# Fitting a minibinder to an OmpR family response regulator

How do you grip a surface that is part oily and part charged? Our target, a DNA-binding response regulator of the OmpR family from Hyphomicrobiales, offers a helix with exposed hydrophobic side chains, bordered by acidic residues and a stretch of open backbone. A binder has to cover the nonpolar part while leaving the polar groups with water or with new partners.

The target sequence, possibly a single domain of the protein: MPNTLQNLNILIVEDEVITAMDVAATVEYAGGTVLGPCNSVQDALDLIEHNTIHAAILDVNLRDGDVWPLLERLRAHGIFVIVYSSAGLPKEMTKRHPGLSFFHKPMPHAVLARALINAF

The starting 66-residue minibinder: MSEAEEIFALPAIVREGDPEAERILQRYYELRQRAGGPPKRAEDRREAEALRRRARRRIEERLREQ

Co-folded model of the target and the binder:
């Protein structure tokens, strides 16, 4: 019986290499499978289309696109989303997505793994 | 946690200002982006293993410097 992230596929969308790989390491150490990390909205959309994804950790500060349509696409597919960002959520996003998991950078990344475990 | 994942120890080392660790981490990240996950092509898997060995050597060197 899994007591960690075993058998879960976790998408990481983050364009800062050190952060991306540290979050990936945290997920891997908890037994999960990391998709990506990827640094673009388009690569994330491609992974969603071709893979089973149970959860995503999503940075809103991507250089190449607007992450909000990606968030809506993930939630429409029933994917549990954590937003991990140095900026606050816009009020409209908070209203549109009540109960959205949000963690403000910086954070011990074990907190993200715990949040993922608790969601499943 | 796998001993084969010495690369996952590198982010902390890079934060301390280690150019060799940074080169290793950057290249591994690029391999992950190409595959959308763990490297799949034989050439990329061989390169990932070489990066793992380099990471192990750098980690061991840092322990001796302490």
């Amino acid at each position: 019986m899994p007591n960690t992230l075993q058998n879960l596929n976790i998408l990481i969308v983050e364009d800062e290499v050190i952060t991306a790989m540290d979050v990936a390491a945290t997920v891997e150490y908890a037994g999960g499978t990391v998709l990506g990390p990827c640094n673009s909205v388009q690569d994330a959309l491609d992974l969603i289309e071709h893979n089973t994804i149970h959860a995503a950790i999503l940075d809103v500060n991507l250089r190449d696109g607007d992450v909000w349509p990606l968030l809506e696409r993930l939630r429409a597919h029933g994917i549990f989303v954590i937003v991990y960002s140095s900026a606050g959520l816009p009020k409209e996003m908070t209203k549109r997505h009540p109960g959205l998991s949000f963690f403000h950078k910086p954070m011990p990344h074990a907190v993200l793994a715990r949040a993922l475990i608790n969601a499943f | 946690m796998s001993e084969a994942e010495e690369i996952f120890a590198l982010p902390a080392i890079v934060r301390e200002g280690d150019p060799e660790a940074e080169r290793i981490l950057q290249r591994y990240y690029e391999l992950r982006q190409r595959a959308g996950g763990p490297p799949k092509r034989a050439e990329d898997r061989r390169e990932a293993e070489a990066l793992r060995r380099r990471a192990r050597r750098r980690i061991e060197e840092r322990l001796r410097e302490q």

All structures and binding effects here are computed, and none is measured.

The binder presents its first two helices and a loop that follows them. In the first helix, F8, P11, V14 and R15 meet the target helix between I18 and Y29. In the second, L25, Y28 and Y29 gather around target M21, while R32 and Q33 reach the target's V34 to N39 stretch. Mutations are always in the binder, and each variant is built on, and compared with, the best design so far.

## 1. P38Q

We begin in the binder's loop, where P38 only grazes target V34. With glutamine there, the modelled interface improves, and we keep the mutation. Q38 now brushes target E28, too faint a contact to explain the gain. Perhaps the loop settles more easily without proline's rigid ring.

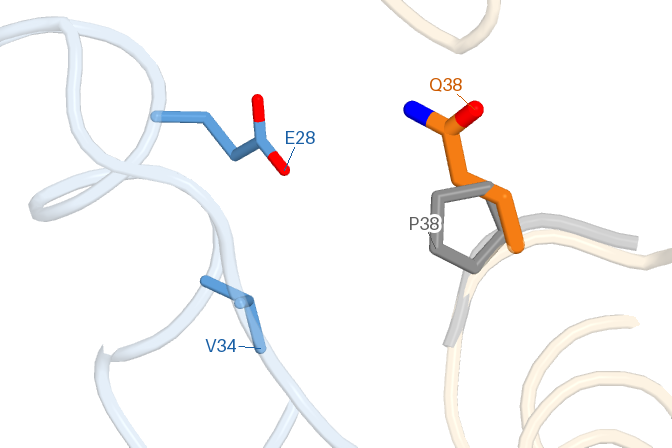
P38Q near target E28 and V34, with the old side chain in gray, the new one in orange and the target's residues in blue. Each close-up shows one of several predicted models, with close polar atoms joined by dashes; the text follows the consensus of the predictions, so the two can differ.

## 2. L25Y + G37W

L25, in the second helix, rests against target V17, I18 and M21, and G37, in the loop, skims target V34 and G36. The modelled interface deteriorates sharply. The binder can no longer be placed with confidence, so we have no new contacts to read. Both mutations add bulk, and either could be crowding the target.

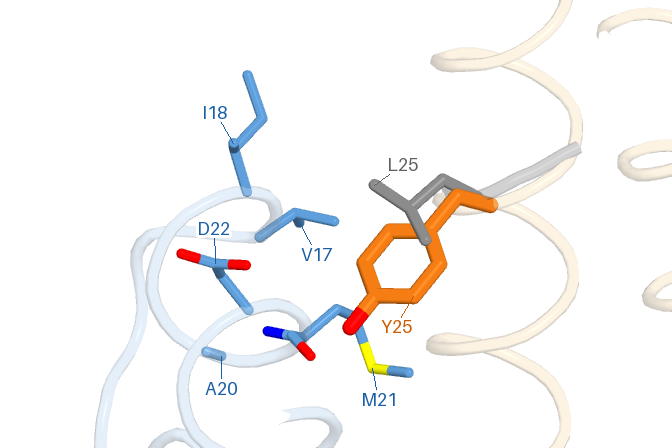
L25Y, with the variant laid onto the earlier design's pose, beside target V17, I18, A20, M21 and D22.

## 3. Q33G

Q33 sits late in the second helix, against target N39. Replace it with glycine and the modelled interface deteriorates badly. Only a faint contact with target P37 remains. The cause may lie less in the missing side chain than in glycine's flexibility, which tends to loosen a helix.

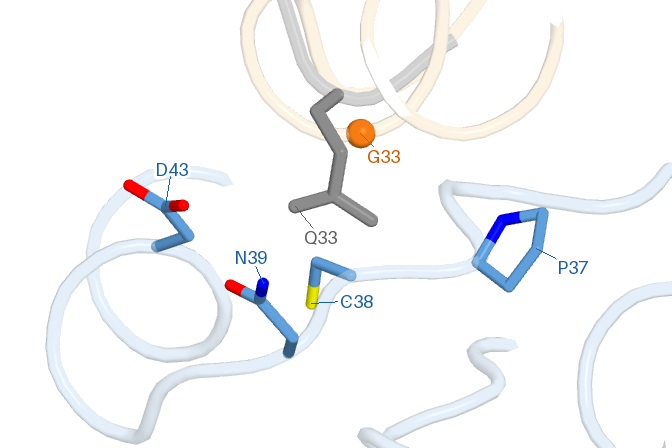
Q33G with target P37, C38, N39 and D43.

## 4. M1R + F8L

M1, at the binder's tip, touches target Y29, and F8, in the first helix, covers target M21, A24, A25, E28 and Y29. This pair makes the modelled interface deteriorate. R1 finds no lasting partner and L8 reaches only target A25, although binder R32 and Q38 gain polar bonds to target E28. Lost packing may matter in this arrangement, but we cannot say which mutation is responsible.

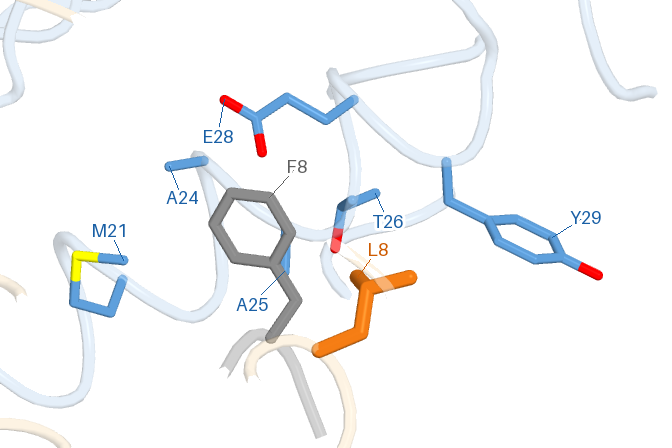
F8L with target M21, A24, A25, T26, E28 and Y29.

## 5. P11I + R23A

P11, in the first helix, lies against target M21 and D22, while R23, in the second, has no regular contact with the target. Here the modelled interface improves greatly, and we carry both mutations forward alongside P38Q.

I11 keeps proline's partners, and A23 stays out of contact. Yet the first helix sits differently: binder A4 now meets target A25 and Y29, F8 leaves target M21, A24 and E28, and binder E3 comes near the like-charged target E28. Isoleucine restores a backbone NH that proline lacks, and alanine favors helices, so either might help the binder hold its shape.

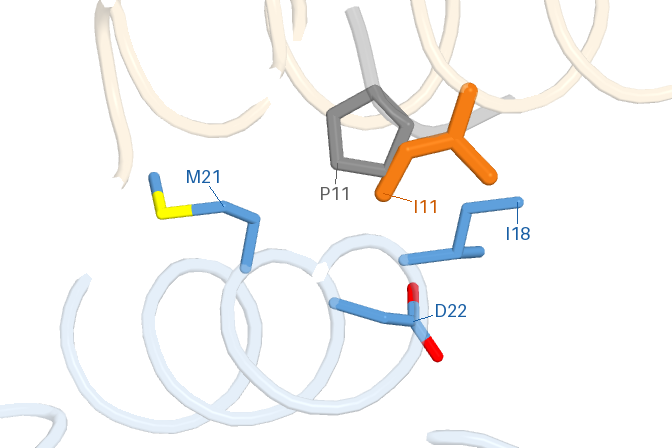
P11I with target I18, M21 and D22.

## 6. F8R + Q33A

F8 now lies against target A25, T26, Y29 and H109, and Q33 hydrogen-bonds to target N39. Despite both substitutions, the modelled interface holds level, and the best design so far stands. R8 merely skims target D22 and A25, and A33 skims target P37. Both sets of original contacts seem dispensable here. Since alanine loses the same partner that glycine did, helix stability becomes the likelier explanation for Q33G.

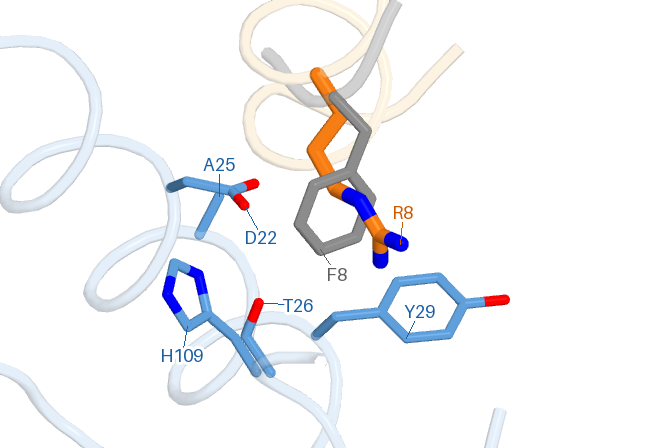
F8R with target D22, A25, T26, Y29 and H109.

## 7. S2I

S2, just ahead of the first helix, grazes target Y29. Isoleucine leaves the modelled interface essentially unchanged, so we keep serine. I2 makes no lasting contact, and binder I11 trades target M21 for I18. A hydrophobic side chain presumably earns little with nothing to bury against.

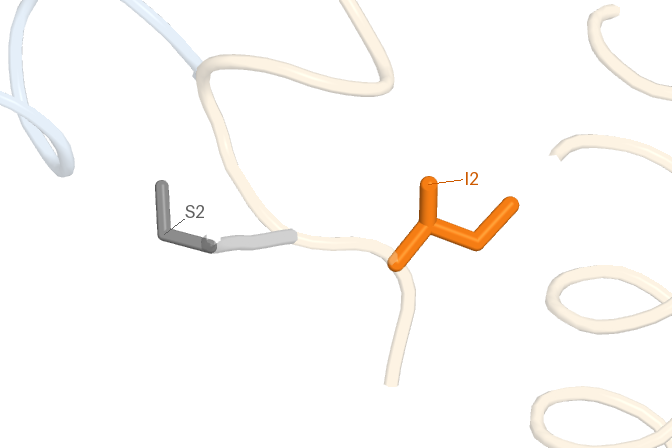
S2I, with the old binder laid onto the new pose and no target residue near enough to draw.

## 8. L25Y

Now tyrosine alone replaces the leucine that nestles among target V17, I18 and M21. The modelled interface deteriorates severely. Y25 keeps those neighbors and even hydrogen-bonds to the backbone of target V17 and I18, but binder I7 loses target M21 and F8 loses target H109. The larger ring probably pushes the first helix out of place. Notice that new hydrogen bonds do not guarantee a better fit.

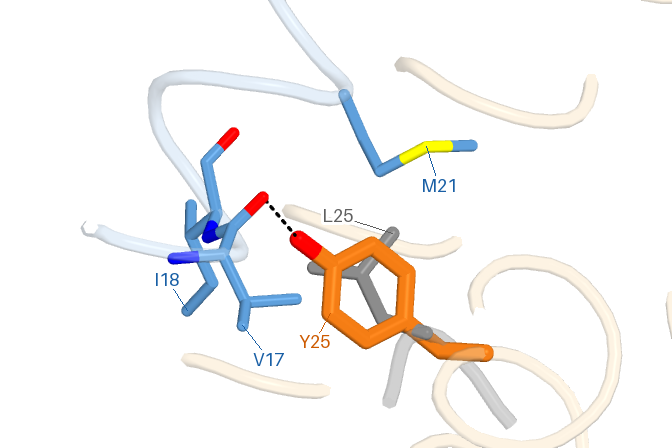
L25Y with target V17, I18 and M21.

## 9. Y28H + G37F

Y28, in the second helix, leans on target M21, and the loop's G37 lightly contacts target V34 and G36. With both changed, the modelled interface deteriorates. H28 hardly reaches the methionine, and F37 lies against target E28. Binder Q33 loses its hydrogen bond to target N39, and the backbone bond between binder G36 and target G36 disappears. Thinner cover for the methionine or a displaced loop could each account for this.

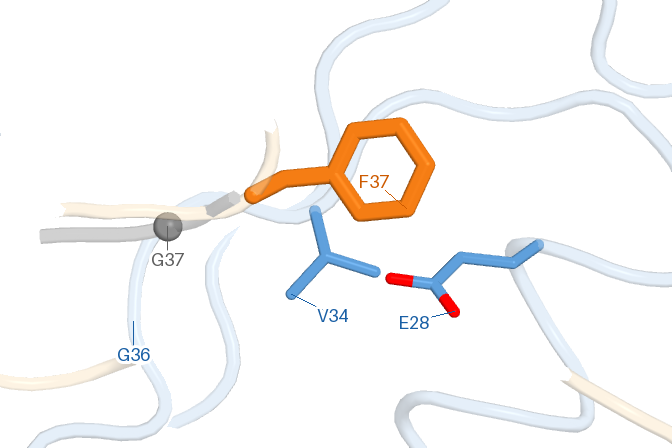
G37F with target E28, V34 and G36.

## 10. R32I + Q38M

R32, in the second helix, lies along target M21 and P37 and forms a salt bridge with target E28. Q38, in the loop, hydrogen-bonds to that same glutamate. We see the modelled interface deteriorate. I32 preserves the nonpolar contacts, but M38 only brushes target E28. The acid has lost its polar partners, which is the likely cost, though we cannot divide it between the mutations.

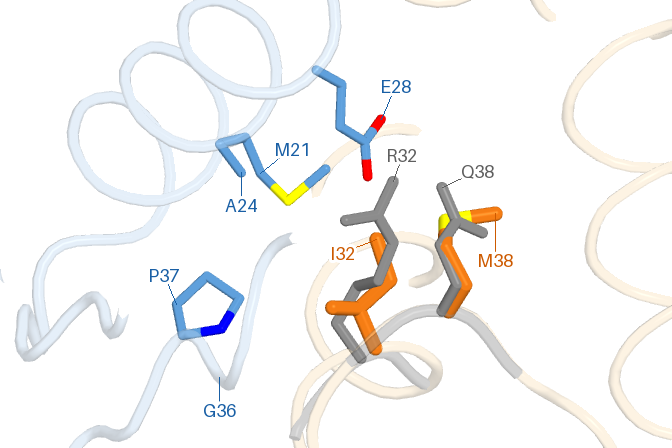
R32I + Q38M with target M21, A24, E28, G36 and P37.

## 11. F8S + Q33Y

Again we change F8, which covers target A25, T26, Y29 and H109, and Q33, the partner of target N39. The modelled interface comes out about even, and neither mutation is kept. S8 just grazes target D22 and A25. Y33 reaches target C38, N39 and D43, hydrogen-bonding to N39 and D43, while binder Y28 and R32 lose nonpolar contacts. Gains and losses may be cancelling.

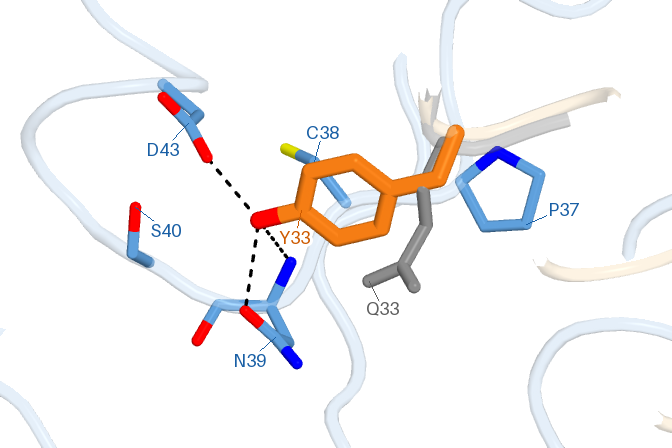
Q33Y with target P37, C38, N39, S40 and D43.

## 12. E5R + F8T

Both positions are in the first helix, where E5 touches target Y29 and F8 spans target A25, T26, Y29 and H109. There is no real change in the modelled interface, so we stay where we are. R5 still meets the tyrosine despite the reversed charge, and T8 skims target D22 and A25. This end of the helix appears permissive.

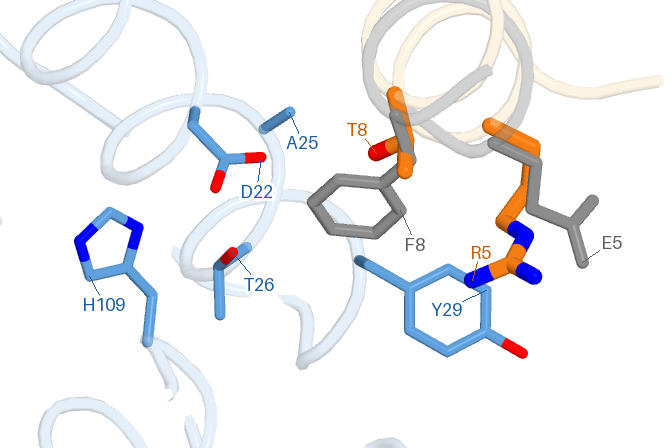
F8T and E5R with target D22, A25, T26, Y29 and H109.

## 13. Y29W

The binder's Y29, in the second helix, contacts target D15, V17, A20, M21 and P37 and hydrogen-bonds to the backbone of target E14. With tryptophan, the modelled interface stays much the same, and tyrosine remains. W29 spreads further, to target E16 and N39, and its hydrogen bond goes to the backbone of target P37 instead. Meanwhile binder I11 and Y28 lose target M21, which may offset the wider coverage.

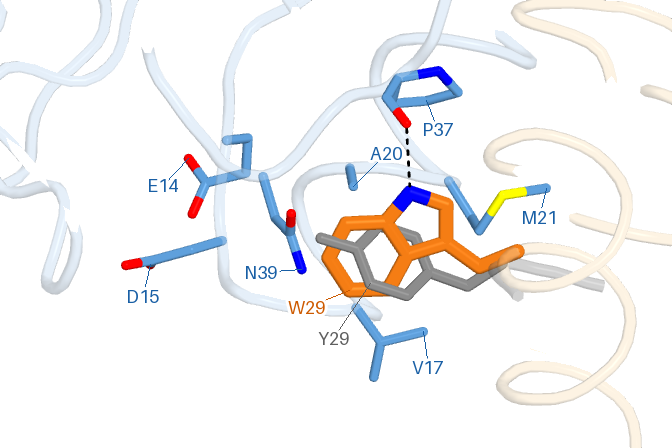
Y29W with target E14, D15, V17, A20, M21, P37 and N39.

## 14. L25W

We return to L25 and its neighbors, target V17, I18 and M21. Tryptophan makes the modelled interface deteriorate steeply. W25 loses target I18, and in the first helix A4 and I7 lose target A25 and M21, respectively. As with tyrosine, the ring seems too large for the space, however hydrophobic it is.

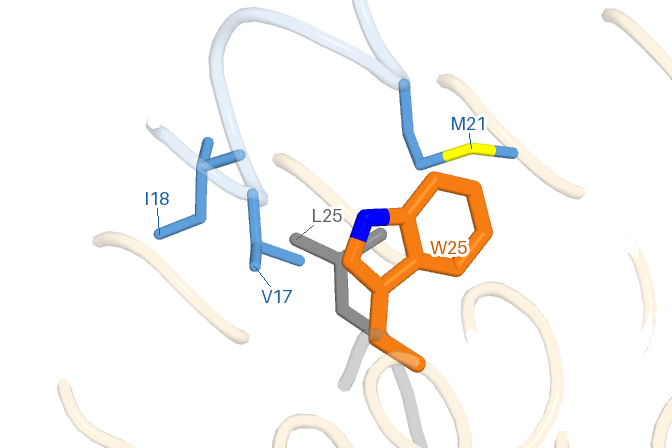
L25W with target V17, I18 and M21.

## 15. Q33Y

This time tyrosine alone replaces the glutamine bonded to target N39. The modelled interface neither improves nor deteriorates appreciably, so glutamine stays. Y33 again contacts target C38 and hydrogen-bonds to target N39 and D43, while binder R32 slips off target P37. Bonds at an exposed edge compete with water and may bring little net benefit.

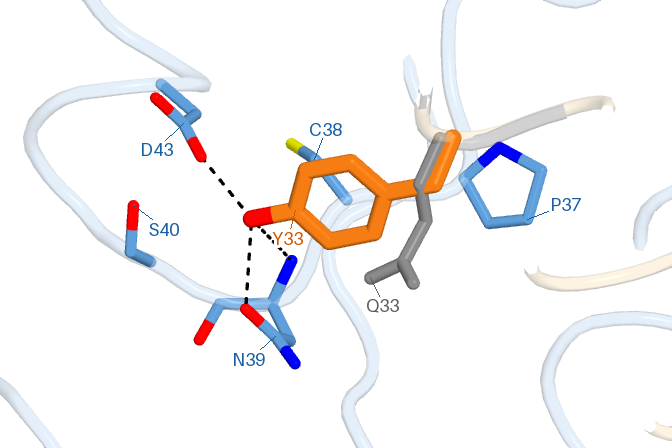
Q33Y on its own, with target P37, C38, N39, S40 and D43.

## 16. Q33L

What about leucine in place of Q33 and its hydrogen bond to target N39? The modelled interface holds steady, and the mutation is not adopted. L33 rests against target C38 and N39 without that bond. This fits a position that needs a helix-compatible residue more than a particular interaction.

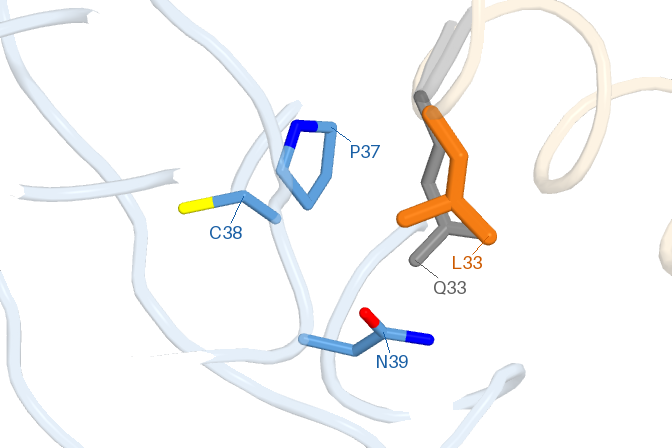
Q33L with target P37, C38 and N39.

## 17. E5K + L25K

Lysines replace E5, which touches target Y29, and L25, which sits against target V17, I18 and M21. A large deterioration of the modelled interface follows, and no reliable bound arrangement emerges. Because position 5 accepted arginine, suspicion falls on K25, which would put a charge into the hydrophobic patch. The pair does not prove it.

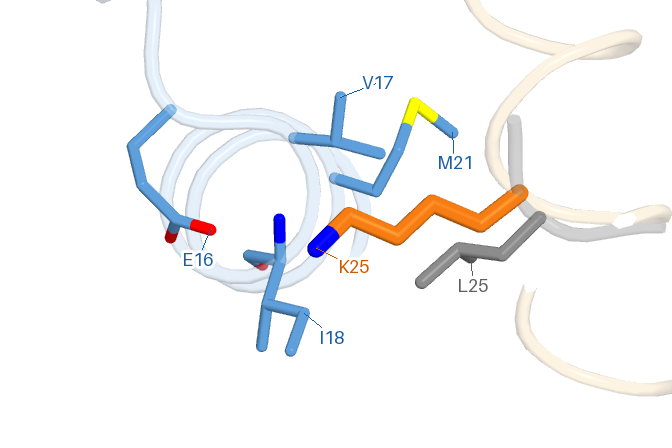
L25K, with the variant laid onto the earlier design's pose, beside target E16, V17, I18 and M21.

## 18. G36T

The binder's G36, in the loop, makes a backbone-to-backbone hydrogen bond with the target's G36. On switching to threonine, the modelled interface deteriorates. T36 touches target L47, but the backbone bond is gone, as is the bond from binder Q38 to target E28. Glycine probably allows a close approach or a backbone turn that a branched side chain cannot match.

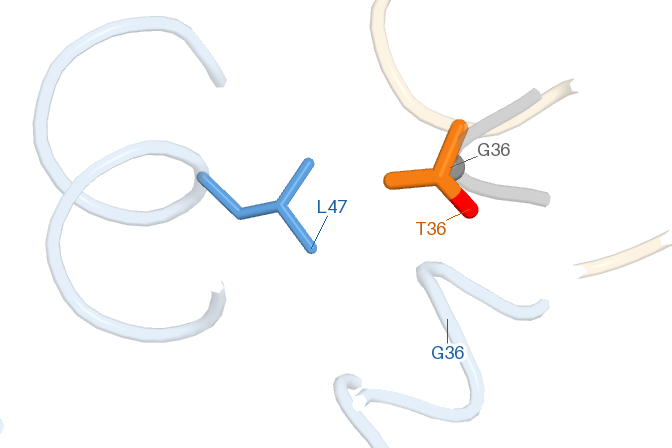
G36T with target G36 and L47.

## 19. I7L + Q33Y

I7, in the first helix, contacts target M21 and A25, and Q33 bonds to target N39. The modelled interface is effectively unchanged, and we keep neither mutation. L7 has the same partners as isoleucine, as suits a conservative swap. Y33 again reaches target C38, N39 and D43, but binder Y28 loses target M21 and binder Y29 loses its bond to the backbone of target E14, perhaps balancing the gain.

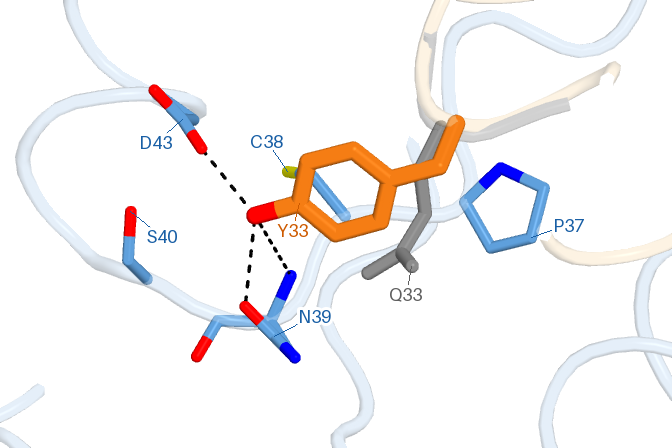
Q33Y, from the variant that also carries I7L, with target P37, C38, N39, S40 and D43.

## What this target wants from a binder

The best design overall is variant 5, carrying P11I + R23A + P38Q. Its modelled interface is greatly improved over the start and is predicted with confidence.

Its sequence: MSEAEEIFALIAIVREGDPEAEAILQRYYELRQRAGGQPKRAEDRREAEALRRRARRRIEERLREQ

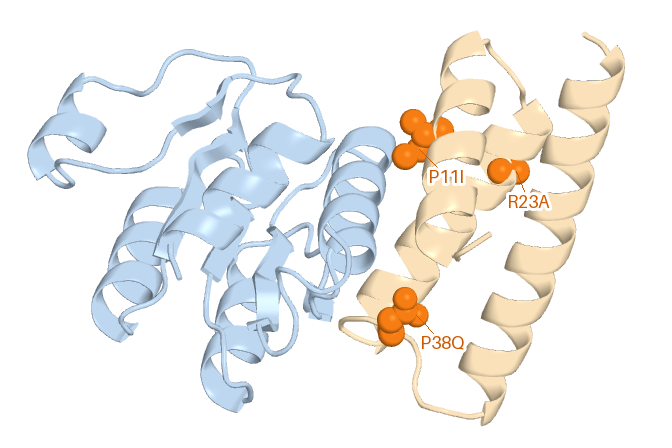
The final complex, with the target in pale blue, the binder in pale orange and the side chains that differ from the start as orange spheres.

The predictions favor a closely fitted hydrophobic center over target V17, I18 and M21. Binder position 25 is best left as leucine, with aliphatic residues at 7, 11 and 14 and aromatics at 28 and 29 around it. Position 29 accepts either tyrosine or tryptophan. Isoleucine at 11 and alanine at 23 are favored as a pair.

At the rim, the models prefer polar partners for target E28, supplied by binder R32 and Q38, and glycine at binder position 36 for backbone pairing. Binder positions 2, 5, 8 and 33 look tolerant in the final design, though none of the changes there brought a gain.

The predictions argue against large rings at binder position 25, glycine at 33 and threonine at 36. A charge at 25 and bulk at 37 are also suspect, although each appeared only alongside another mutation. On this surface, the models favor a snug center and well-formed helices over extra contacts at the edge.